# Shaping a minibinder against a DUF3467 protein

An isoleucine in a loop of the target, a DUF3467 domain-containing protein, lies against both a strand and a helix of the starting binder. Nearby, a target strand offers its backbone for hydrogen bonding.

Target sequence: MDDQNSNKRNQMKIELNPEVAQGIYSNLAIISHSPSEFVIDFARIMPGIPKASVKSRIVLTPEHAKRLLQALSDNVARFEEMYGKIKNIGPHGNDQGGFPPINFGPAGQA

Starting binder, 84 residues: DPPQIVSILLFDPGGDPDSNLGVVFTFKADPESLQKVLDLFVELASRYGREFIEKLQEKLRENKVETAEDVLRILKEIFEELEQ

Co-folded model of the target and the binder:
């Protein structure tokens, strides 16, 4: 019973394999959508290498993408409460695309 | 194919973690025009690094960007400036 319980607990837990645990360094994100899905591609640009491959592609329904946005915004708001405001990137990005307004604190609002 | 709304986020690839250098912008593109933007964008970012990001920040401040054509025009201007 204990071995079976251990297997059940392993099957019910989020598993983070060593290959995934290293993470993927990404400095480039490309976000697009169609009526049925949002696509987020993470890529890496390397100095001196004029080639960038997508390292990870995440596909979300529009509803899941909206919930992810909300959750990330809440998490960023909590971060700013604890560690101070995150500086925005660039004046054009500051005003439009960087960060949505956060109800619980300043982020993405100019 | 119909145009899509595309957002590109690039962070300083070799930057200081205390640096806030990067770009975020959004535009409309069909798949063919998106590929042209991405090809030139990746070439400039990989070749010129931080200097490209700084120039792009300046161009985005000075210009309203709505379409892939707007982005391509800006990228070509940056290329000419960086090539001297």
């Amino acid at each position: 019973m204990d071995d079976q319980n251990s297997n059940k607990r392993n099957q019910m837990k989020i598993e983070l394999n060593p290959e995934v645990a290293q993470g993927i360094y990404s400095n480039l994100a490309i976000i697009s959508h169609s009526p049925s899905e949002f696509v987020i591609d993470f890529a890496r640009i390397m100095p001196g290498i004029p080639k960038a491959s997508v390292k990870s592609r995440i596909v979300l329904t529009p509803e899941h993408a909206k919930r992810l946005l909300q959750a990330l915004s809440d998490n960023v708001a909590r971060f700013e409460e604890m560690y101070g405001k995150i500086k925005n990137i660039g004046p054009h990005g500051n005003d439009q695309g960087g960060f949505p307004p956060i109800n619980f604190g300043p982020a993405g609002q100019a | 194919d119909p145009p899509q709304i595309v957002s590109i986020l690039l962070f300083d690839p070799g930057g200081d973690p205390d640096s806030n250098l990067g770009v975020v912008f959004t535009f409309k593109a069909d798949p063919e025009s998106l590929q042209k933007v991405l090809d030139l964008f990746v070439e400039l970012a990989s070749r010129y690094g931080r200097e490209f990001i700084e120039k792009l920040q300046e161009k985005l401040r000075e210009n309203k960007v709505e379409t892939a054509e707007d982005v391509l025009r800006i990228l070509k201007e940056i290329f000419e400036e960086l090539e001297q």

All structures and outcomes here are computed predictions, and none has been tested by experiment.

The binder's first strand pairs with target Asn27, Ala29 and Ile31, while its first helix rests on the target loop from that isoleucine, Ile45, to Ala52. Each design changes the template, the best binder so far, and is compared with it. Changes are carried forward only when a design outperforms the template.

## The paired strand and neighbouring helix

Changing leucine 9 to isoleucine, leucine 38 to tryptophan and lysine 64 to serine is predicted to be harmful. Binder Ile9 keeps its strand contacts, and loop position 64 stays off the target. On the helix, Trp38 reaches beyond target Ile30 to Leu28 and Ala52, but the binder shifts and its Asn20 loses a hydrogen bond to target Asn88. The bulky ring may be responsible, though it is not tested alone.

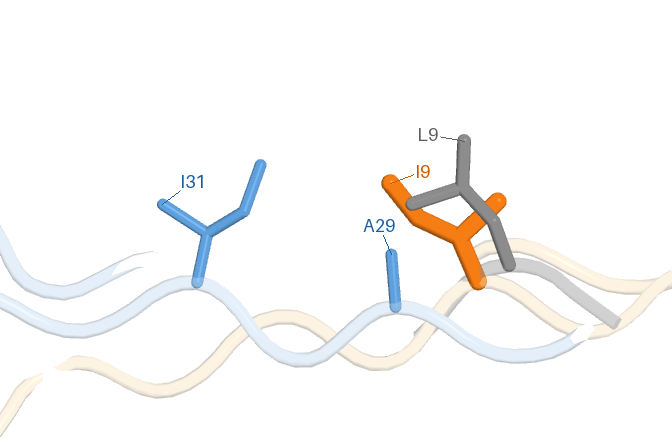
Leucine 9 to isoleucine, with the old side chain in gray, the new one in orange, and target Ala29 and Ile31 in blue. The close-ups each come from a single predicted structure, whose polar contacts are dashed; the discussion ignores those that don't recur across predictions.

Isoleucine 5 to threonine, in the first strand, is predicted to be harmless. Both side chains branch at the beta carbon and rest against target His33, which suggests that this contact tolerates a hydroxyl group. The template keeps isoleucine.

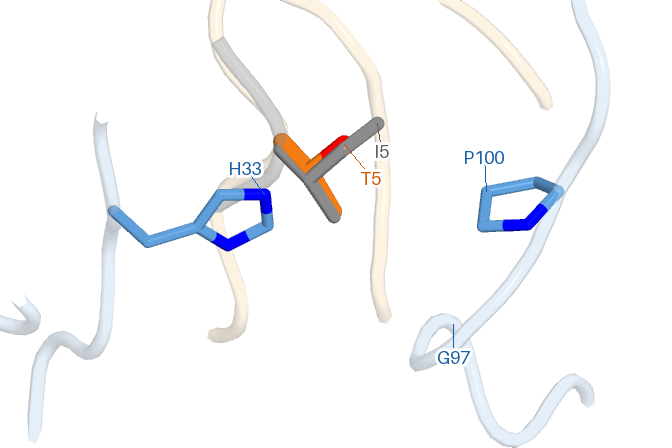
Isoleucine 5 to threonine, with target His33, Gly97 and Pro100.

A design combining phenylalanine 25 to tryptophan, serine 46 to glycine and arginine 61 to histidine underperforms in silico. In the first helix, Gly46 keeps the backbone hydrogen bond to target Gly48 but has no hydroxyl to bond with the backbone of target Ile49. Binder His61 also gives up arginine's contact with target Pro91, while position 25 stays out of the interface. Either loss could contribute.

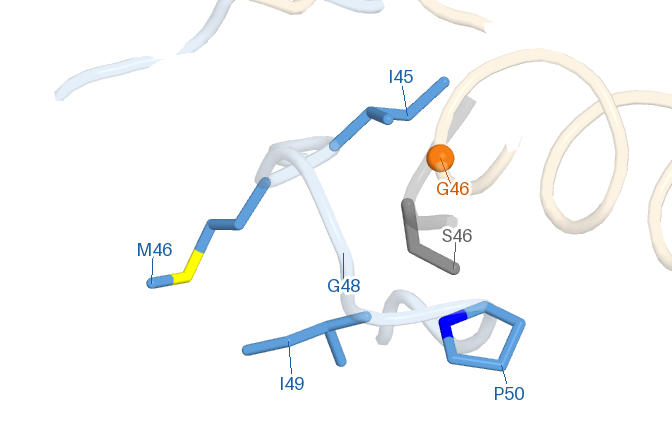
Serine 46 to glycine, with target Gly48, Ile49 and Pro50.

Together, valine 23 to proline, valine 42 to leucine and valine 65 to isoleucine are predicted to be very harmful. The binder can no longer be placed reliably, so its new contacts are unknown. In the template, Val42 sits against target Lys51 and Ala52, and Val23 grazes target Ile89. Proline lacks a backbone amide hydrogen and may disrupt the second strand, or leucine may crowd the helix interface.

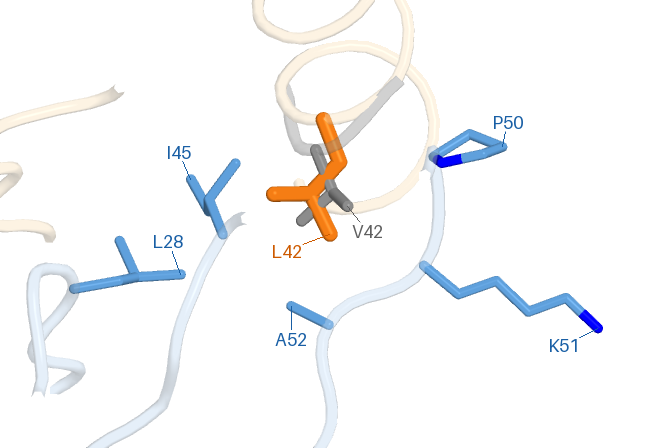
Valine 42 to leucine, with target Ile45, Lys51 and Ala52.

Isoleucine 8 to valine makes no appreciable difference in silico. Either residue only brushes target Leu28 and Ala29 from the first strand, so the missing carbon probably contributes little.

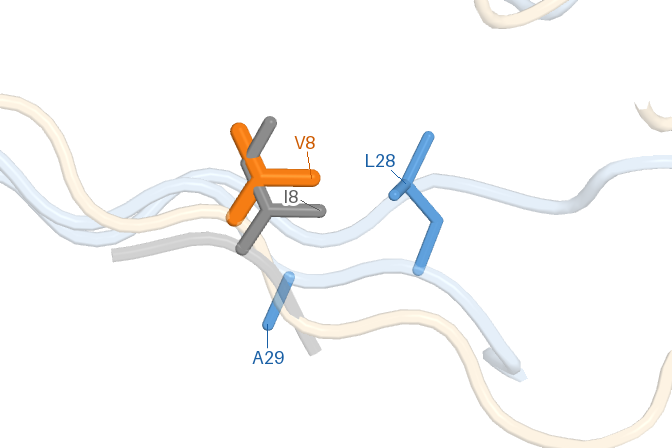
Isoleucine 8 to valine, beside target Leu28 and Ala29.

Valine 65 to serine, in a binder loop, is predicted to be neutral. Neither residue holds a contact with the target. The binder nevertheless moves, gaining a contact with target Pro91 while losing packing on Ile89 and the hydrogen bond to Asn88.

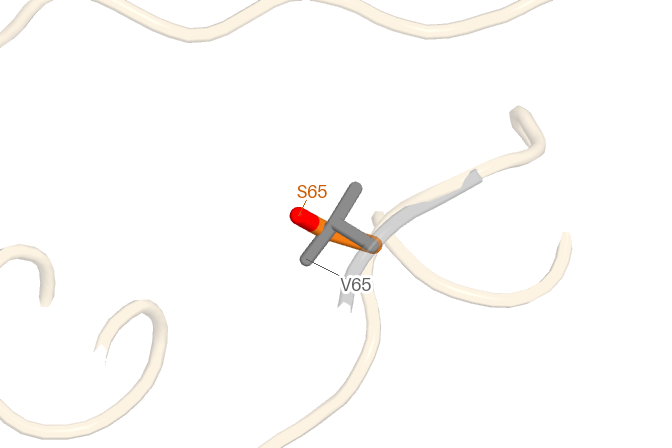
Valine 65 to serine, with the old binder laid onto the new pose and no target residue near enough to draw.

When serine 7 to isoleucine and serine 46 to leucine accompany valine 65 to serine, the design is predicted to bind more weakly. Binder Ile7 preserves the backbone pairing with target Ile31. Binder Leu46 lies against target Ile45, Pro50 and Lys51, but the hydrogen bonds to Gly48 and Ile49 disappear. Since Ser65 is neutral alone, this exchange of polar bonds for hydrophobic contact is a plausible cause.

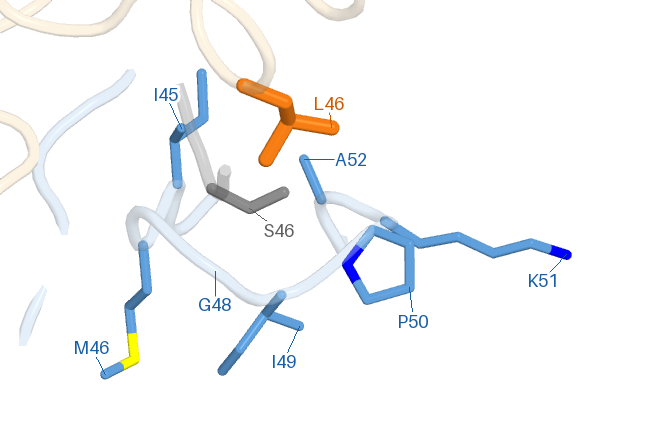
Serine 46 to leucine, with target Ile45, Gly48, Ile49, Pro50 and Lys51.

## The binder's strands and their connecting loop

Valine 24 to alanine, in the second strand, outperforms the template in silico. Valine only skims target Gly93, whereas in the shifted complex both Ala24 and binder Phe11 meet target Phe99. The smaller side chain may make room for that aromatic ring, outweighing lost interactions with target Asn88 and Ile89. This design becomes the template.

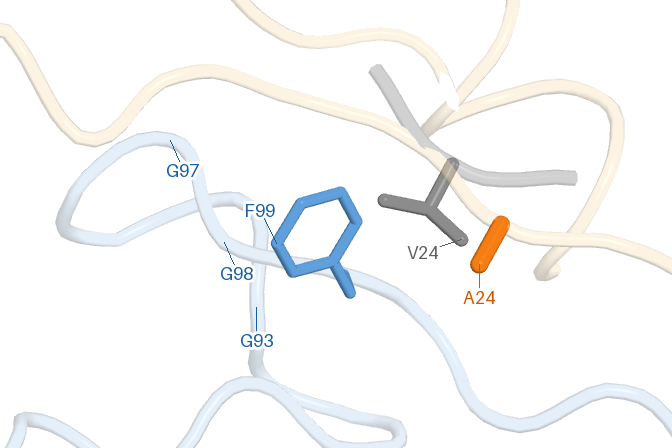
Valine 24 to alanine, with target Gly93 and Phe99.

With phenylalanine 11 to glutamine, proline 13 to valine and leucine 21 to valine, the binder is predicted to bind more tightly. Its Gln11 loses the ring's packing against target Asn27 and Phe99 but retains the backbone bond to Asn27. In the binder loop, Val13 settles against target Ile45 and Pro47, which proline scarcely reaches, and Val21 makes no lasting contact. Better hydrophobic cover of the target loop may explain the gain. All three changes are carried forward.

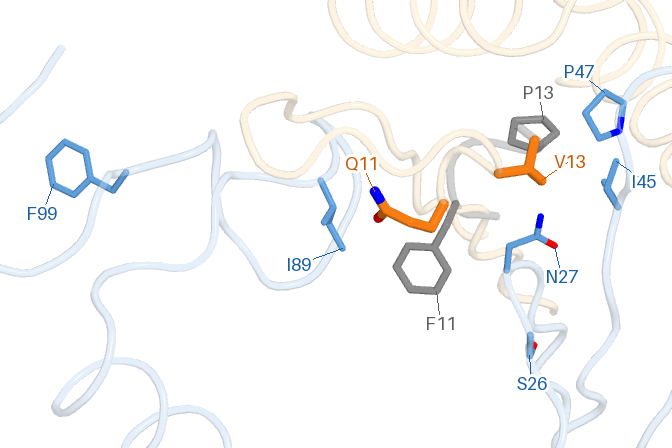
Phenylalanine 11 to glutamine and proline 13 to valine, with target Asn27, Ile45, Pro47 and Phe99.

The combination of leucine 9 to valine, aspartate 12 to glycine and glycine 14 to proline is predicted to be helpful. Binder Val9 keeps its backbone bond to target Ala29 while giving up packing on Ala29 and Ile31, and Gly12 loses a faint contact with target Tyr25. Unlike the glycine it replaces, Pro14 rests on target Ile45 and Pro47. Its ring may both stiffen the binder loop and suit this nonpolar patch, although its effect is not isolated. The template takes all three changes.

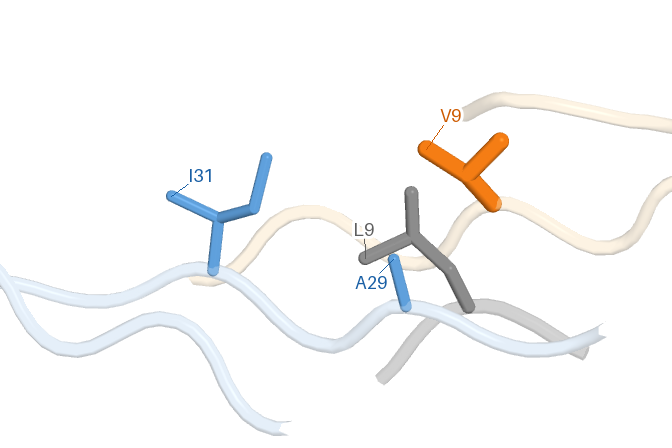
Leucine 9 to valine, beside target Ala29 and Ile31.

Glycine 15 to tryptophan underperforms by a wide margin in silico. Where glycine just touches target Pro47, tryptophan lies against Met46 and Pro47. However, the binder moves: its Pro14 leaves target Ile45 and Pro47, and its Phe41 also leaves Ile45. The large ring appears to gain its contacts at the expense of more valuable ones.

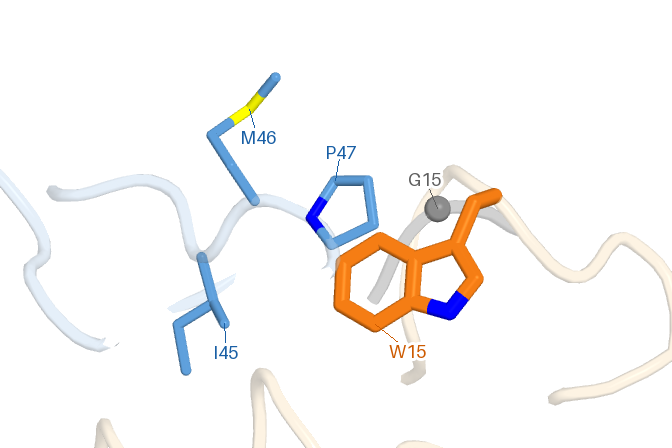
Glycine 15 to tryptophan, with target Ile45, Met46 and Pro47.

## The second helix and the target's tail

Changing isoleucine 8 to methionine, leucine 38 to tyrosine and arginine 61 to tyrosine leaves predicted binding about the same. Binder Met8 remains marginal to the interface, and Tyr38 keeps the contact with target Ile30. On the second helix, Tyr61 and Gln57 reach target Pro91, and Gln57 bonds to the backbone of target Ile89. These additions bring no evident benefit, and the template stands.

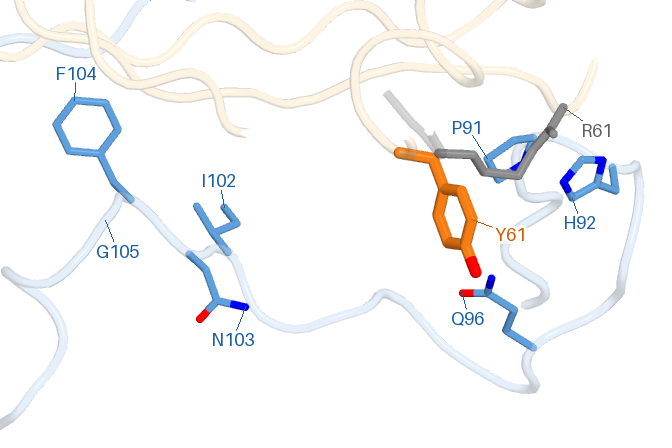
Arginine 61 to tyrosine, with target Pro91, His92 and nearby tail residues.

A design with asparagine 20 to leucine, phenylalanine 25 to alanine and leucine 60 to phenylalanine is predicted to bind more weakly. Binder Leu20 barely reaches target Asn88, against which asparagine packs. Meanwhile, binder Phe60 meets target Pro101, and binder Ala24 gains a backbone bond to target Ile102. The loosened loop contact may outweigh these gains, or removing the Phe25 ring may unsettle the binder's fold.

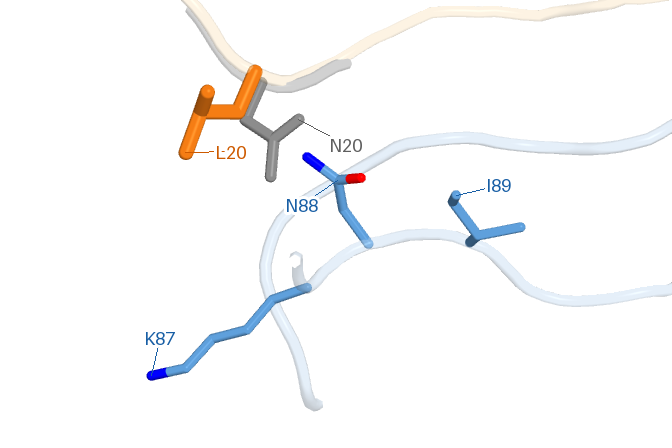
Asparagine 20 to leucine, with target Lys87, Asn88 and Ile89.

Leucine 10 to asparagine, alanine 24 to tyrosine and glutamine 57 to asparagine are jointly predicted to be very harmful. Binder Asn10 replaces packing on target Asn27 with a hydrogen bond to its backbone. Binder Tyr24 only grazes the tail, while Asn57 meets target Pro91 and bonds to His92. The new bonds may not repay the loss of a hydrophobic strand residue, or the added bulk at position 24.

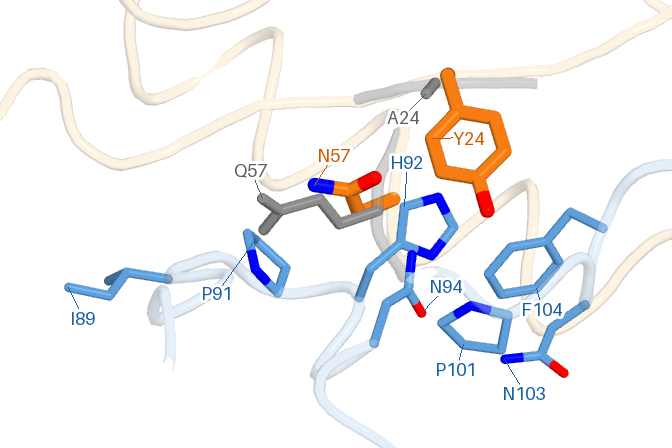
Glutamine 57 to asparagine and alanine 24 to tyrosine, with target Pro91, His92, Asn94 and Pro101.

## The ends of the paired strand and the target loop

The design carrying isoleucine 5 to leucine, valine 6 to leucine and asparagine 63 to glutamine underperforms in silico. Binder Leu5 still meets target His33, Leu6 makes firmer contact with target Ser32, and Gln63 stays clear. The contacts do not explain the result, though both leucines replace beta-branched residues, which generally favor strands.

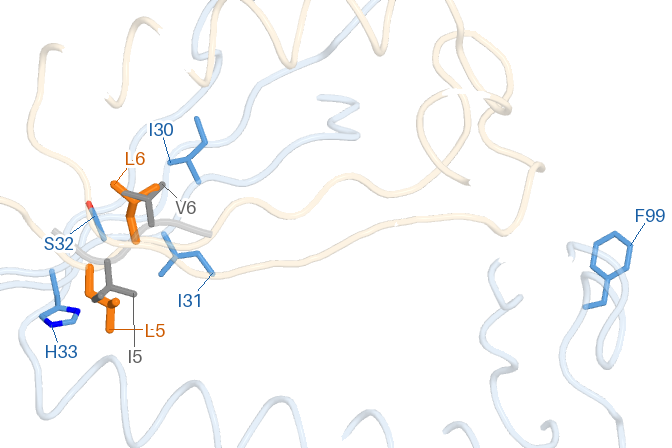
Isoleucine 5 to leucine and valine 6 to leucine, with target Ile30, Ile31, Ser32 and His33.

Isoleucine 5 to threonine, arginine 61 to alanine and lysine 64 to glutamate are predicted to be harmless as a group. Threonine again maintains the contact with target His33. In the template, Arg61 has no stable target partner and Lys64 merely brushes target Asn103, which may be why their positive charges are dispensable.

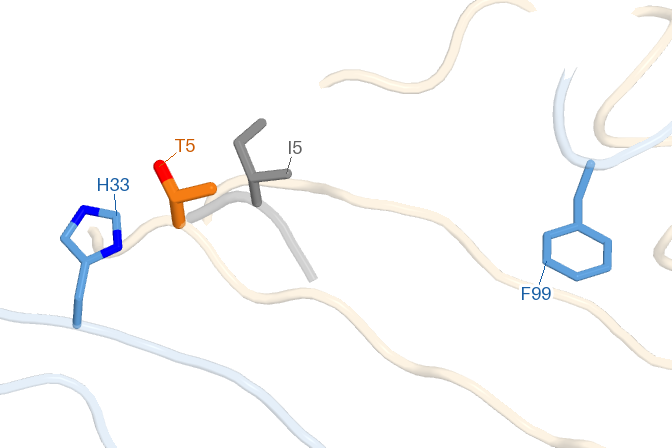
Isoleucine 5 to threonine, with target His33 and Phe99.

Much weaker binding is predicted for valine 6 to tryptophan, glutamine 11 to arginine and phenylalanine 41 to methionine together. Binder Trp6 covers target Ile30 and Ser32, and Arg11 adds a hydrogen bond to target Tyr25. But Met41 loses phenylalanine's contact with target Ile45, and binder Pro14 lifts off Ile45 and Pro47. As with Trp15, uncovering this hydrophobic patch is a likely cost.

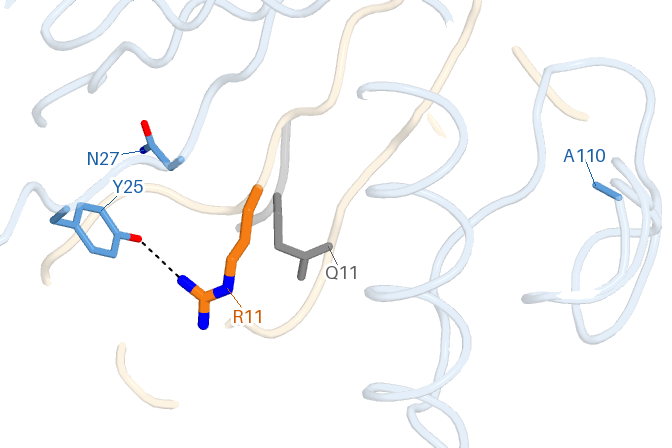
Glutamine 11 to arginine, with target Tyr25, Asn27 and Ala110.

Changing alanine 24 to histidine, threonine 26 to tryptophan and serine 46 to valine is predicted to be harmful. On the second strand, His24 skims target Gly97 and Gly98, and Trp26 reaches target Phe99. Binder Val46 touches target Gly48, Ile49 and Pro50 without serine's hydrogen bonds, and binder Phe41 and Ala45 both leave target Ile45. A poorer seat for the helix could account for the outcome.

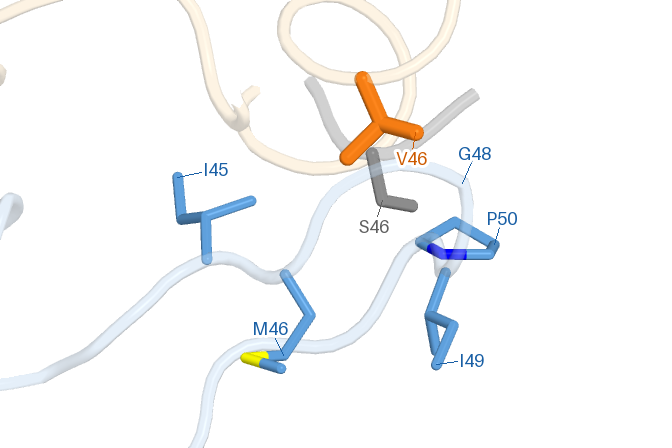
Serine 46 to valine, with target Ile45, Gly48, Ile49 and Pro50.

## The whole interface

The best design is the template that acquires Val9, Gly12 and Pro14 on top of Gln11, Val13, Val21 and Ala24. It far outperforms the starting binder in silico, and its interface is predicted with confidence.

Final sequence: DPPQIVSIVLQGVPGDPDSNVGVAFTFKADPESLQKVLDLFVELASRYGREFIEKLQEKLRENKVETAEDVLRILKEIFEELEQ

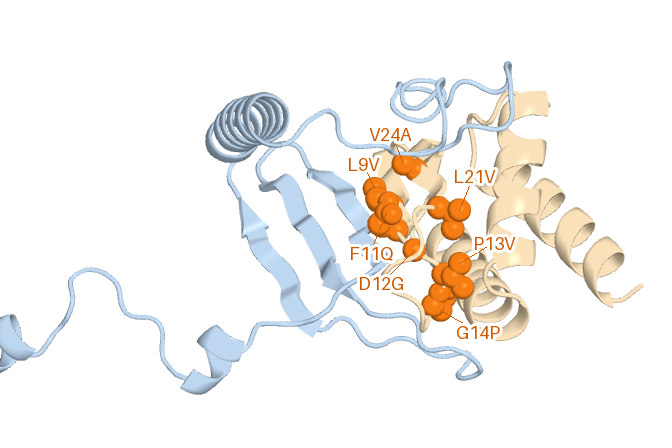
The final complex, with the target in pale blue, the binder in pale orange and side chains that differ from the start as orange spheres.

The predictions favor a binder strand whose positions 7, 9 and 11 pair with the backbone of target Ile31, Ala29 and Asn27. Large side chains seem unnecessary there, since serine, valine and glutamine serve. Binder position 10 keeps leucine, and position 5 accepts isoleucine or threonine against target His33.

They also favor hydrophobic cover for target Ile45, supplied by binder Pro14, Phe41, Val42 and Ala45, with Pro14 extending to target Pro47. Binder position 46 appears to need a small hydrogen-bonding residue such as serine: every design replacing it underperforms, though always with other changes present. Single changes support alanine over valine at binder position 24 and glycine over tryptophan at 15.

The predictions discourage bulk that pulls the binder off target Ile45 and, less certainly, proline in the second strand. Extra contacts with the target's tail bring no dependable gain, so the paired strand and the packing around the target loop are the features to preserve.